# Editing a minibinder against a YkgJ family protein

The target was the YkgJ family cysteine cluster protein from Myxococcia.

Target sequence: MNKTGMAEAQRTQHYTTLLGKIDDLSSRQHETFGEEIRCQKGCDSCCRPPDSLFLIEVEALQKGLRGLHEDARVLVKQQLEAYKTNAREMCPMLHEGGCMVYEARPSICRTHGYAIFWREEEKLSWCPLNFTDVTPEKDDAFDIERLNQMLSLVTQLSWPGEEARRDLVEVIEEALGEAEGTEI

Starting binder sequence: SYKEEIEKAYEEYKSMLESDDLKKELEDVFDLINEKLPNVESIDDFELFMDILKFKAEELLKRQ

In silico complex, binder last:
């Protein structure tokens, strides 16, 4: 019997708290760098999704996808096919400058435009629209390794013994195939 | 230190649980958090650790 599997309400609260801390960190970059950072809702310049997601992120994203109107779901399916064949570089869930599942965005989508330190690669990244006059340093950046450790923790507590991450394409296809009204 | 505060909170919660089975469930969560979030040195680390520990302890207390 798996006694360490966390209930949905509890894991959702932890994930929501973690997302709030991500917002606190991005706010600190805004405070430090001011107009060097142009990230805001509606900007899509760096909207390229990760290849895979932690299960806690999958759960939230799939809820957002299942809540889409039919025309939005058709568009996501169409854009996903183009993405799978490399005919589309941008996220399949992006439409007209906005994320169709904005409130359900996984963590990397909330940090991608800001200064991020990739410890394994020893590299900094940011959206090209940001930091045009000033270059951020490692100490200014999101610690992406630590964020991933936190996401892994919540995932493992919620689904003990499961693989921690799932493929993005698979996640989207699953959610849209389980669309509203398909439950028997 | 954050580590000392976390350990103190863990022992306090553990003492409130009546059965060895419930104590073991809390211990398993505590051990996993330490495995995944080693070296708790920031307020963000501390708050996440404590939030998870508190929620688990409260869940166990409701069951007894």
């Amino acid at each position: 019997m798996n006694k360490t599997g966390m209930a949905e309400a509890q894991r959702t609260q932890h994930y929501t708290t973690l997302l709030g801390k991500i917002d606190d960190l991005s706010s600190r970059q805004h405070e430090t760098f001011g107009e060097e950072i142009r990230c805001q809702k509606g900007c899509d310049s760096c909207c390229r999704p990760p290849d895979s997601l932690f299960l806690i992120e999958v759960e939230a994203l799939q809820k957002g996808l299942r809540g889409l109107h039919e025309d939005a779901r058709v568009l996501v399916k169409q854009q996903l096919e183009a993405y799978k064949t490399n005919a589309r570089e941008m996220c399949p869930m992006l439409h007209e400058g906005g994320c169709m599942v904005y409130e359900a965005r996984p963590s990397i989508c909330r940090t991608h435009g800001y200064a991020i330190f990739w410890r394994e690669e020893e590299k900094l990244s940011w959206c090209p629209l940001n930091f045009t006059d000033v270059t951020p340093e490692k100490d200014d950046a999101f610690d992406i390794e630590r964020l991933n450790q936190m996401l892994s923790l919540v995932t493992q507590l919620s689904w003990p013994g499961e693989e921690a991450r799932r493929d993005l394409v698979e996640v989207i296809e699953e959610a849209l195939g389980e669309a509203e009204g398909t439950e028997i | 230190s954050y580590k000392e505060e976390i350990e103190k909170a863990y022992e306090e919660y553990k003492s409130m649980l009546e059965s060895d089975d419930l104590k073991k469930e809390l211990e398993d969560v505590f051990d996993l958090i330490n495995e995944k979030l080693p070296n708790v040195e920031s307020i963000d680390d501390f708050e996440l650790f404590m939030d998870i520990l508190k929620f688990k302890a409260e869940e166990l207390l409701k069951r007894q």

All structures and binding outcomes here were predicted by computer rather than measured.

1. L32I left predicted binding about the same. In the binder's second helix, Leu32 had rested against the target's Leu153, Gln156 and Leu157. The similarly hydrophobic isoleucine kept the last two, and a little contact was lost in the following binder loop. The starting design remained the parent sequence.

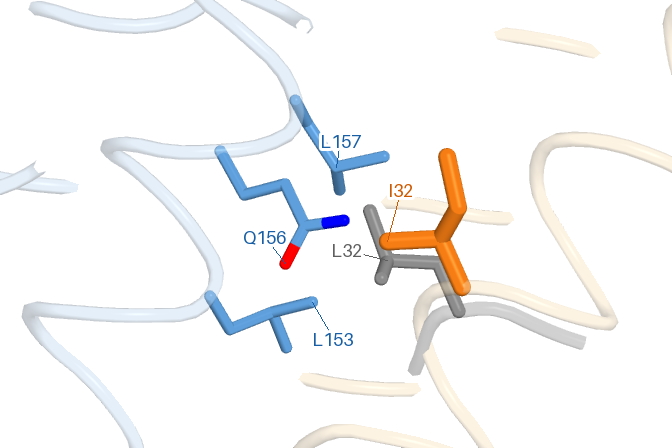
L32I beside target Leu153, Gln156 and Leu157, with the old side chain in gray, the new one in orange and target residues in blue. The close-ups each come from a single predicted structure, whose polar contacts are dashed; the text counts only contacts that most of the models share.

2. D28T/D44E was predicted to bind worse. Binder Asp28, in the second helix, had no stable partner, while Asp44, in the third, had leaned on target Lys21. The variant could not be placed reliably on the target, so the cause stayed unclear.

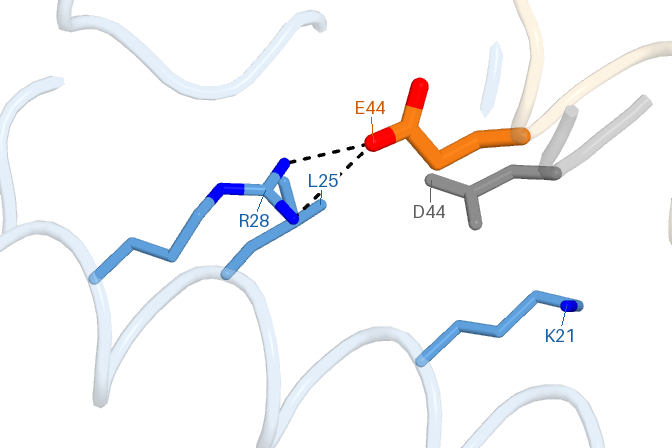
D44E near target Lys21, Leu25 and Arg28.

3. With D44E/I52E, predicted binding was far worse. Ile52, in the binder's third helix, had nestled against target His14, Leu153 and Leu157. No dependable complex emerged, but a charge in that largely oily patch was a plausible cost, though D44E may have contributed.

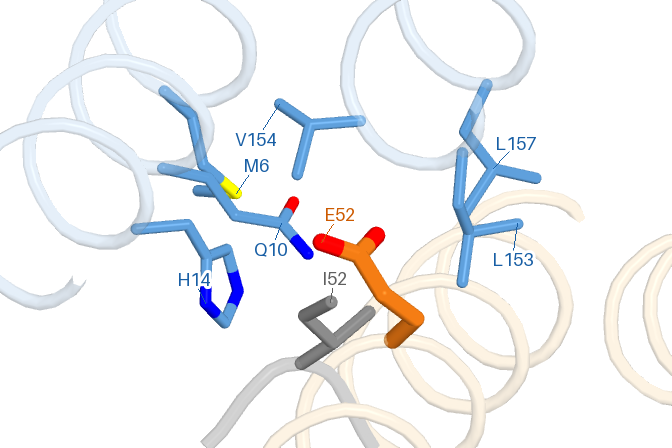
I52E among target His14, Leu153, Val154 and Leu157.

4. D44I/I52W was predicted to bind worse, with no clear binding arrangement. Tryptophan may have been too bulky for the space Ile52 filled, or the binder may have missed its acid near target Lys21.

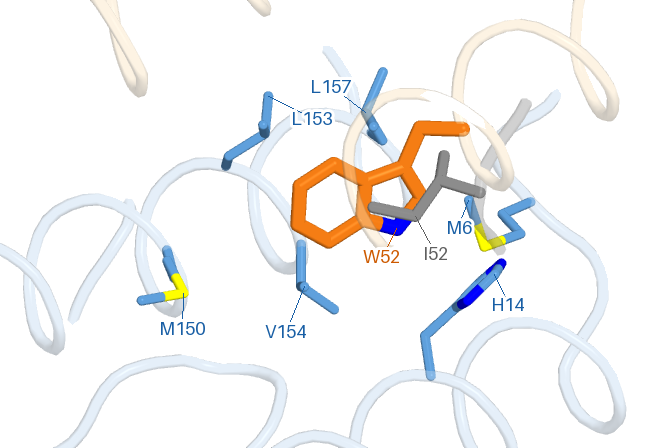
I52W with target His14, Met150, Leu153 and Leu157.

5. L37F/F55Y was predicted to bind better and became the parent sequence. In the binder's loop, Phe37 kept leucine's contacts with target Arg146, Met150 and Leu153 and added Gln149. In the third helix, Tyr55 extended phenylalanine's contact with target Gln10 to Gln13 and His14. Binder Glu41 also gained a salt bridge to Arg146, while Pro38 lost its backbone hydrogen bond there. Broader packing probably helped, although neither edit was tested alone.

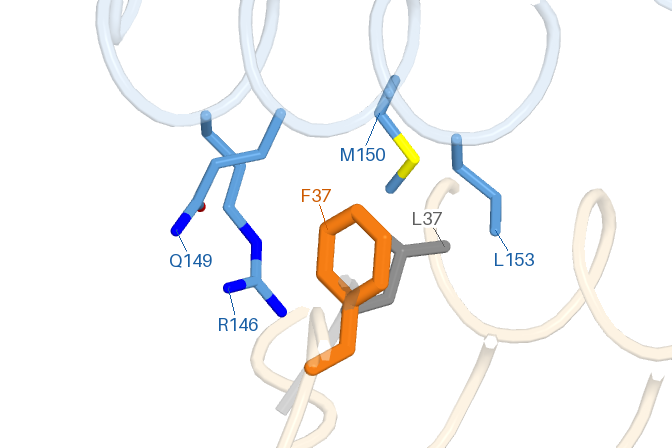
L37F against target Arg146, Gln149, Met150 and Leu153.

6. V29A/E41D made predicted binding far worse and left the binder's placement uncertain. Val29, in its second helix, had touched target Leu157, and its loop residue Glu41 had paired with target Arg119 and Arg146. Both edits shortened a side chain, perhaps putting those partners out of reach.

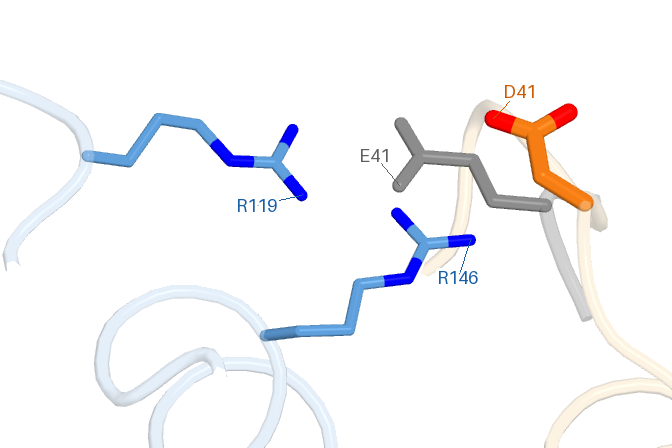
E41D, overlaid on the parent sequence's pose, with target Arg119 and Arg146.

7. V29L was predicted to bind far worse. Leucine preserved the hydrophobic character facing target Leu157, yet gave no trustworthy complex. This suggested that valine's compact, branched shape mattered.

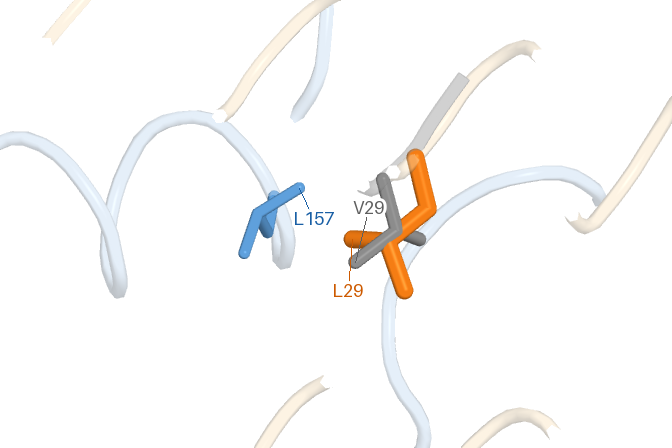
V29L next to target Leu157.

8. For E47D/F49A, the prediction was far worse binding. In the binder's third helix, Glu47 had formed a salt bridge with target Lys21, and Phe49 had covered target Met150 and Leu153. A shorter acid and a missing ring could each have hurt, but there was no reliable structure to check.

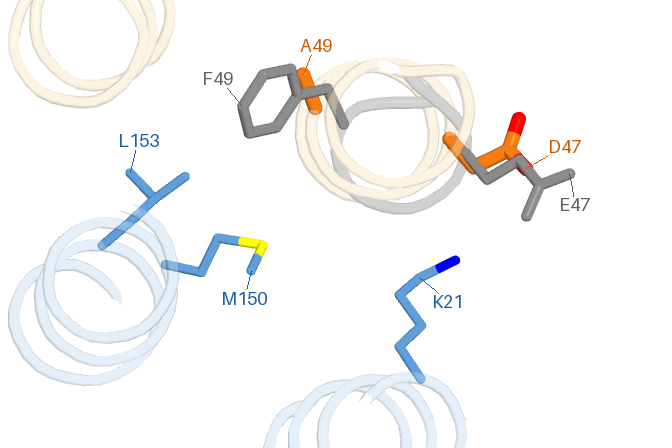
E47D/F49A with target Lys21, Met150 and Leu153.

9. D44E/D51F was also predicted to bind far worse. Binder Asp44 had been salt-bridged to target Lys21, while Asp51, on the same helix, had only grazed target His14 and Thr17. With the variant's position unresolved, the contacts did not explain the drop.

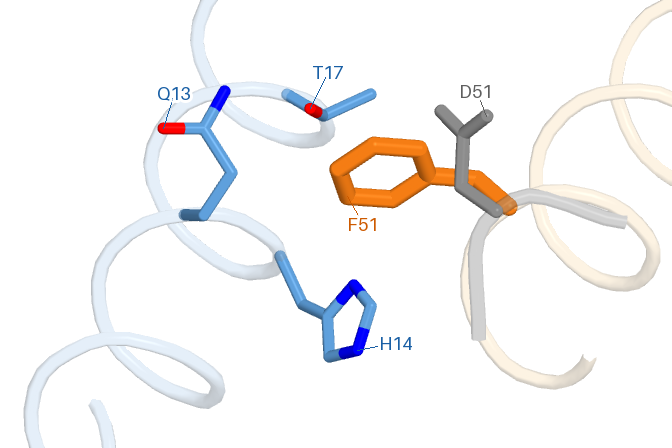
D51F near target Gln13, His14 and Thr17.

10. V29F gave worse predicted binding. Where valine had met target Leu157, phenylalanine found no lasting contact. The binder shifted: its Leu32 and Lys36 came away from target Leu153, and Lys36 lost a hydrogen bond to target Ser152. The ring apparently fitted valine's site poorly.

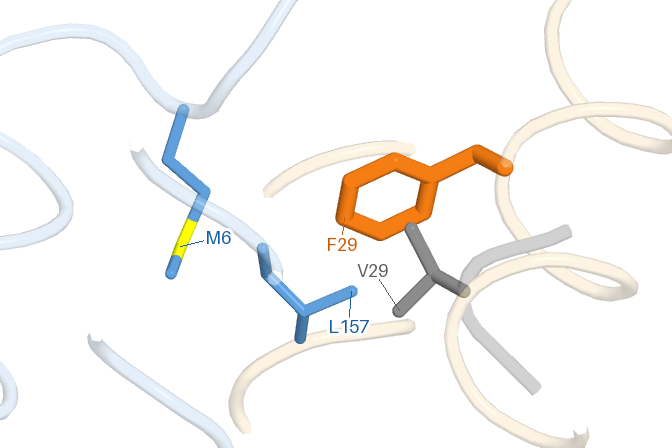
V29F with target Met6 and Leu157.

11. L32A/K56T was predicted to bind far better, and both edits were carried forward. Binder Ala32 merely brushed target Leu153, Gln156 and Leu157, where leucine had packed. In the third helix, Thr56 replaced an unengaged lysine and hydrogen-bonded to target Gln10. The gain may have come from that bond, from an easier fit around alanine, or from both.

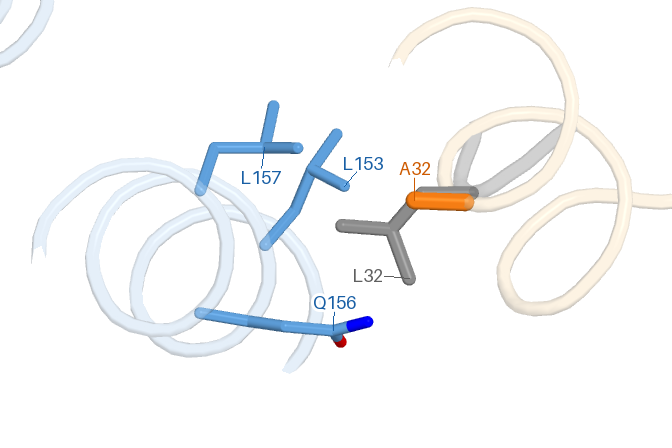
L32A beside target Leu153, Gln156 and Leu157.

12. I52Y/T56H led to far worse predicted binding, without a well-defined complex. Binder Ile52 had sat against target Met6, His14 and Leu157, and Thr56 had bonded to Gln10. The larger rings may have crowded the first site and disrupted the second.

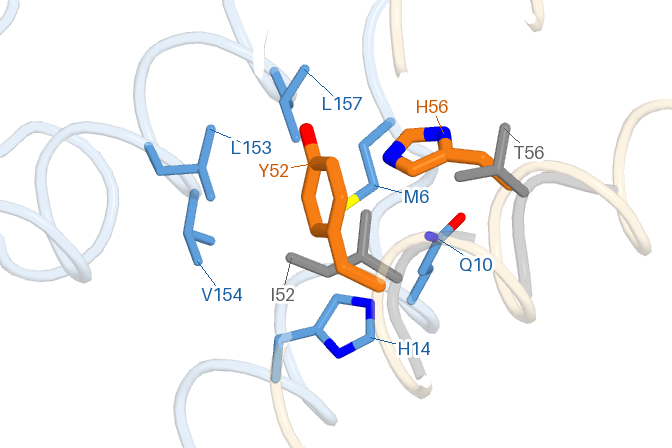
I52Y/T56H, overlaid on the parent sequence's pose, with target Met6, Gln10, His14 and Leu157.

13. D45E was predicted to bind far better and joined the parent sequence. Like aspartate, this third-helix glutamate formed a salt bridge with target Arg146 and lay against Met150. The new contacts appeared elsewhere: binder Lys36 made a backbone hydrogen bond with target Gln149, and binder Leu48 reached target Val154. The extra methylene may have let the binder settle better while keeping the charges paired.

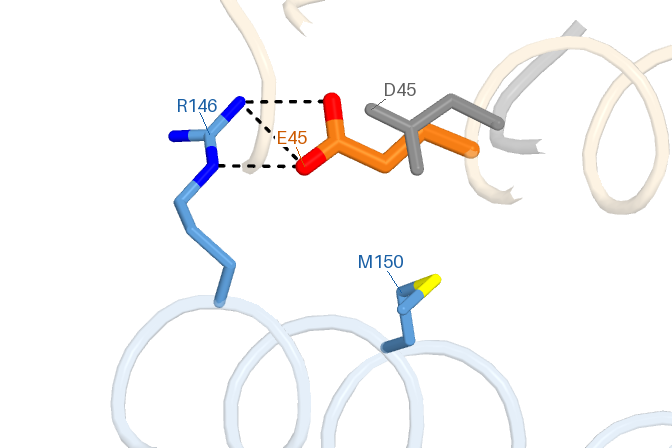
D45E with target Arg146 and Met150.

14. D28Q/D44W made little difference to predicted binding and was not kept. Binder position 28 still had no steady partner. Trp44 gave up aspartate's salt bridge but spread across target Lys21, Ile22, Leu25, Phe142 and Met150, so added packing may have roughly offset the lost charge pair.

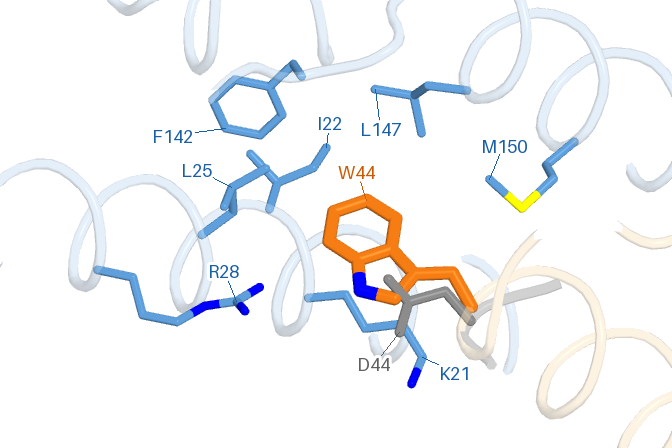
D44W among target Lys21, Ile22, Leu25, Phe142 and Met150.

15. F37Q/D44Q was predicted to bind worse. Binder Gln37 hydrogen-bonded to target Arg146 and Gln149 but lost the ring's contact with Met150 and Leu153. Binder Gln44 touched target Lys21 and Leu25 without a salt bridge. The new interactions seemingly did not repay those losses.

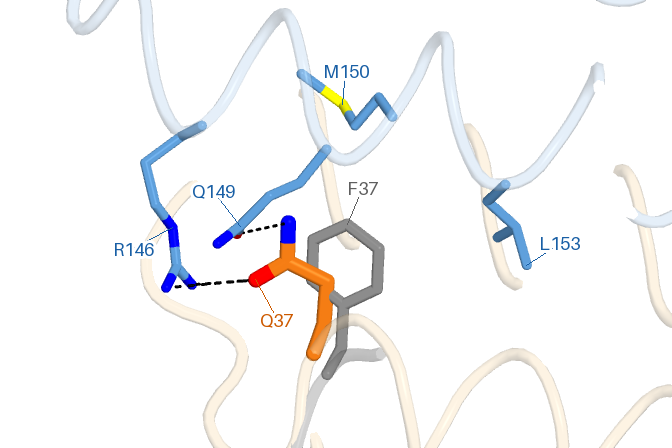
F37Q against target Arg146, Gln149, Met150 and Leu153.

16. Predicted binding was far worse for E41W/E47W. Binder Trp41 lay against target Arg119 and Arg146 but could not form glutamate's salt bridges, and Trp47 lost hold of target Lys21. This pointed to a need for negative charge at one or both positions.

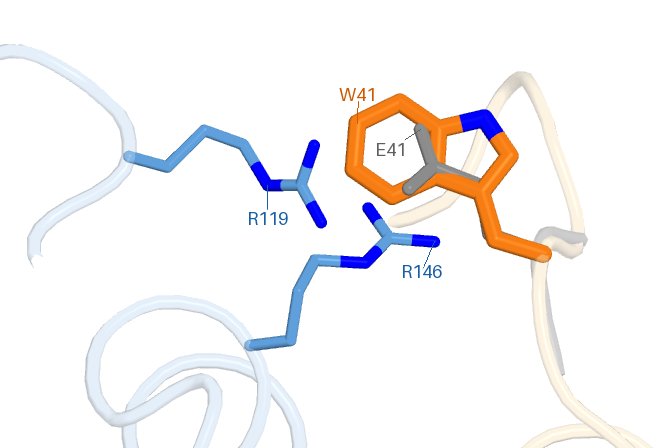
E41W with target Arg119 and Arg146.

17. E45M was predicted to bind worse. Methionine contacted target Arg146 and Met150, but the salt bridge was gone, and binder Val29, Lys36 and Phe37 also lost contacts. A long, flexible side chain was apparently not enough without the charge.

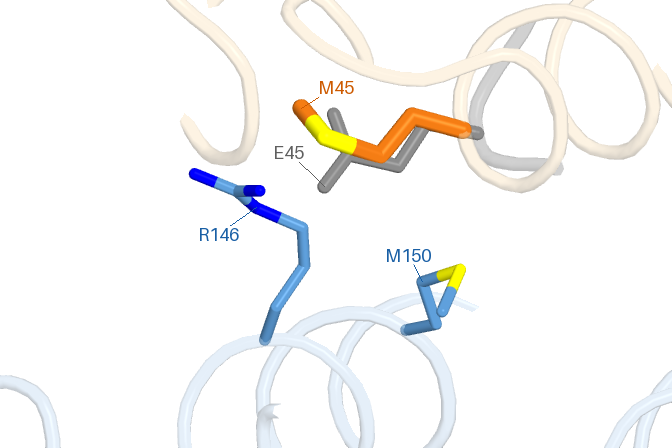
E45M beside target Arg146 and Met150.

The best design overall was variant 13, which carried L32A/L37F/D45E/F55Y/K56T and was predicted to bind far better than the start.

Final sequence: SYKEEIEKAYEEYKSMLESDDLKKELEDVFDAINEKFPNVESIDEFELFMDILKYTAEELLKRQ

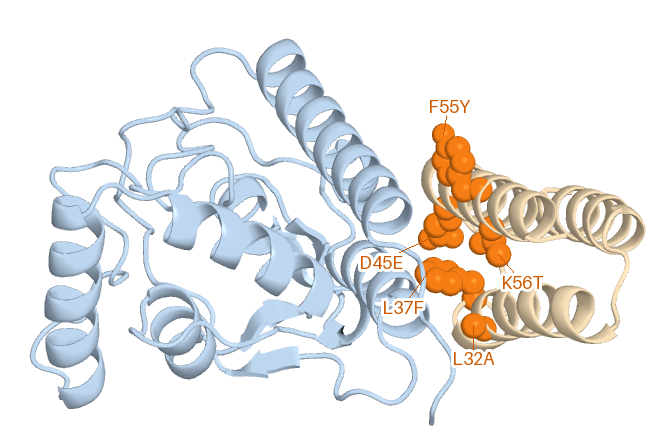
The final complex, with the target in pale blue, the binder in pale orange and side chains that differ from the start as orange spheres.

Against this target, the predictions favored well-fitted hydrophobic side chains over its Met150, Leu153, Val154 and Leu157, supplied by binder Val29, Ile33, Phe37, Leu48, Phe49 and Ile52. Beside that patch they favored acids: binder Glu41 facing target Arg119 and Arg146, Asp44 and Glu47 facing Lys21, and most clearly Glu45 facing Arg146, where glutamate beat both aspartate and methionine. Binder Lys36 and Asn39 added hydrogen bonds, and Tyr55 and Thr56 engaged the target helix bearing Gln10. Phe37 with Tyr55, and the small Ala32 with Thr56, were favored only as pairs, since none was tried alone.

The predictions argued against enlarging binder Val29. Less directly, through paired edits, they also argued against shrinking it, placing a charge or large ring at 52, removing the rings at 37 and 49, and shortening or neutralizing Glu41 and Glu47. Position 44 tolerated tryptophan, but its wider contact brought no predicted gain.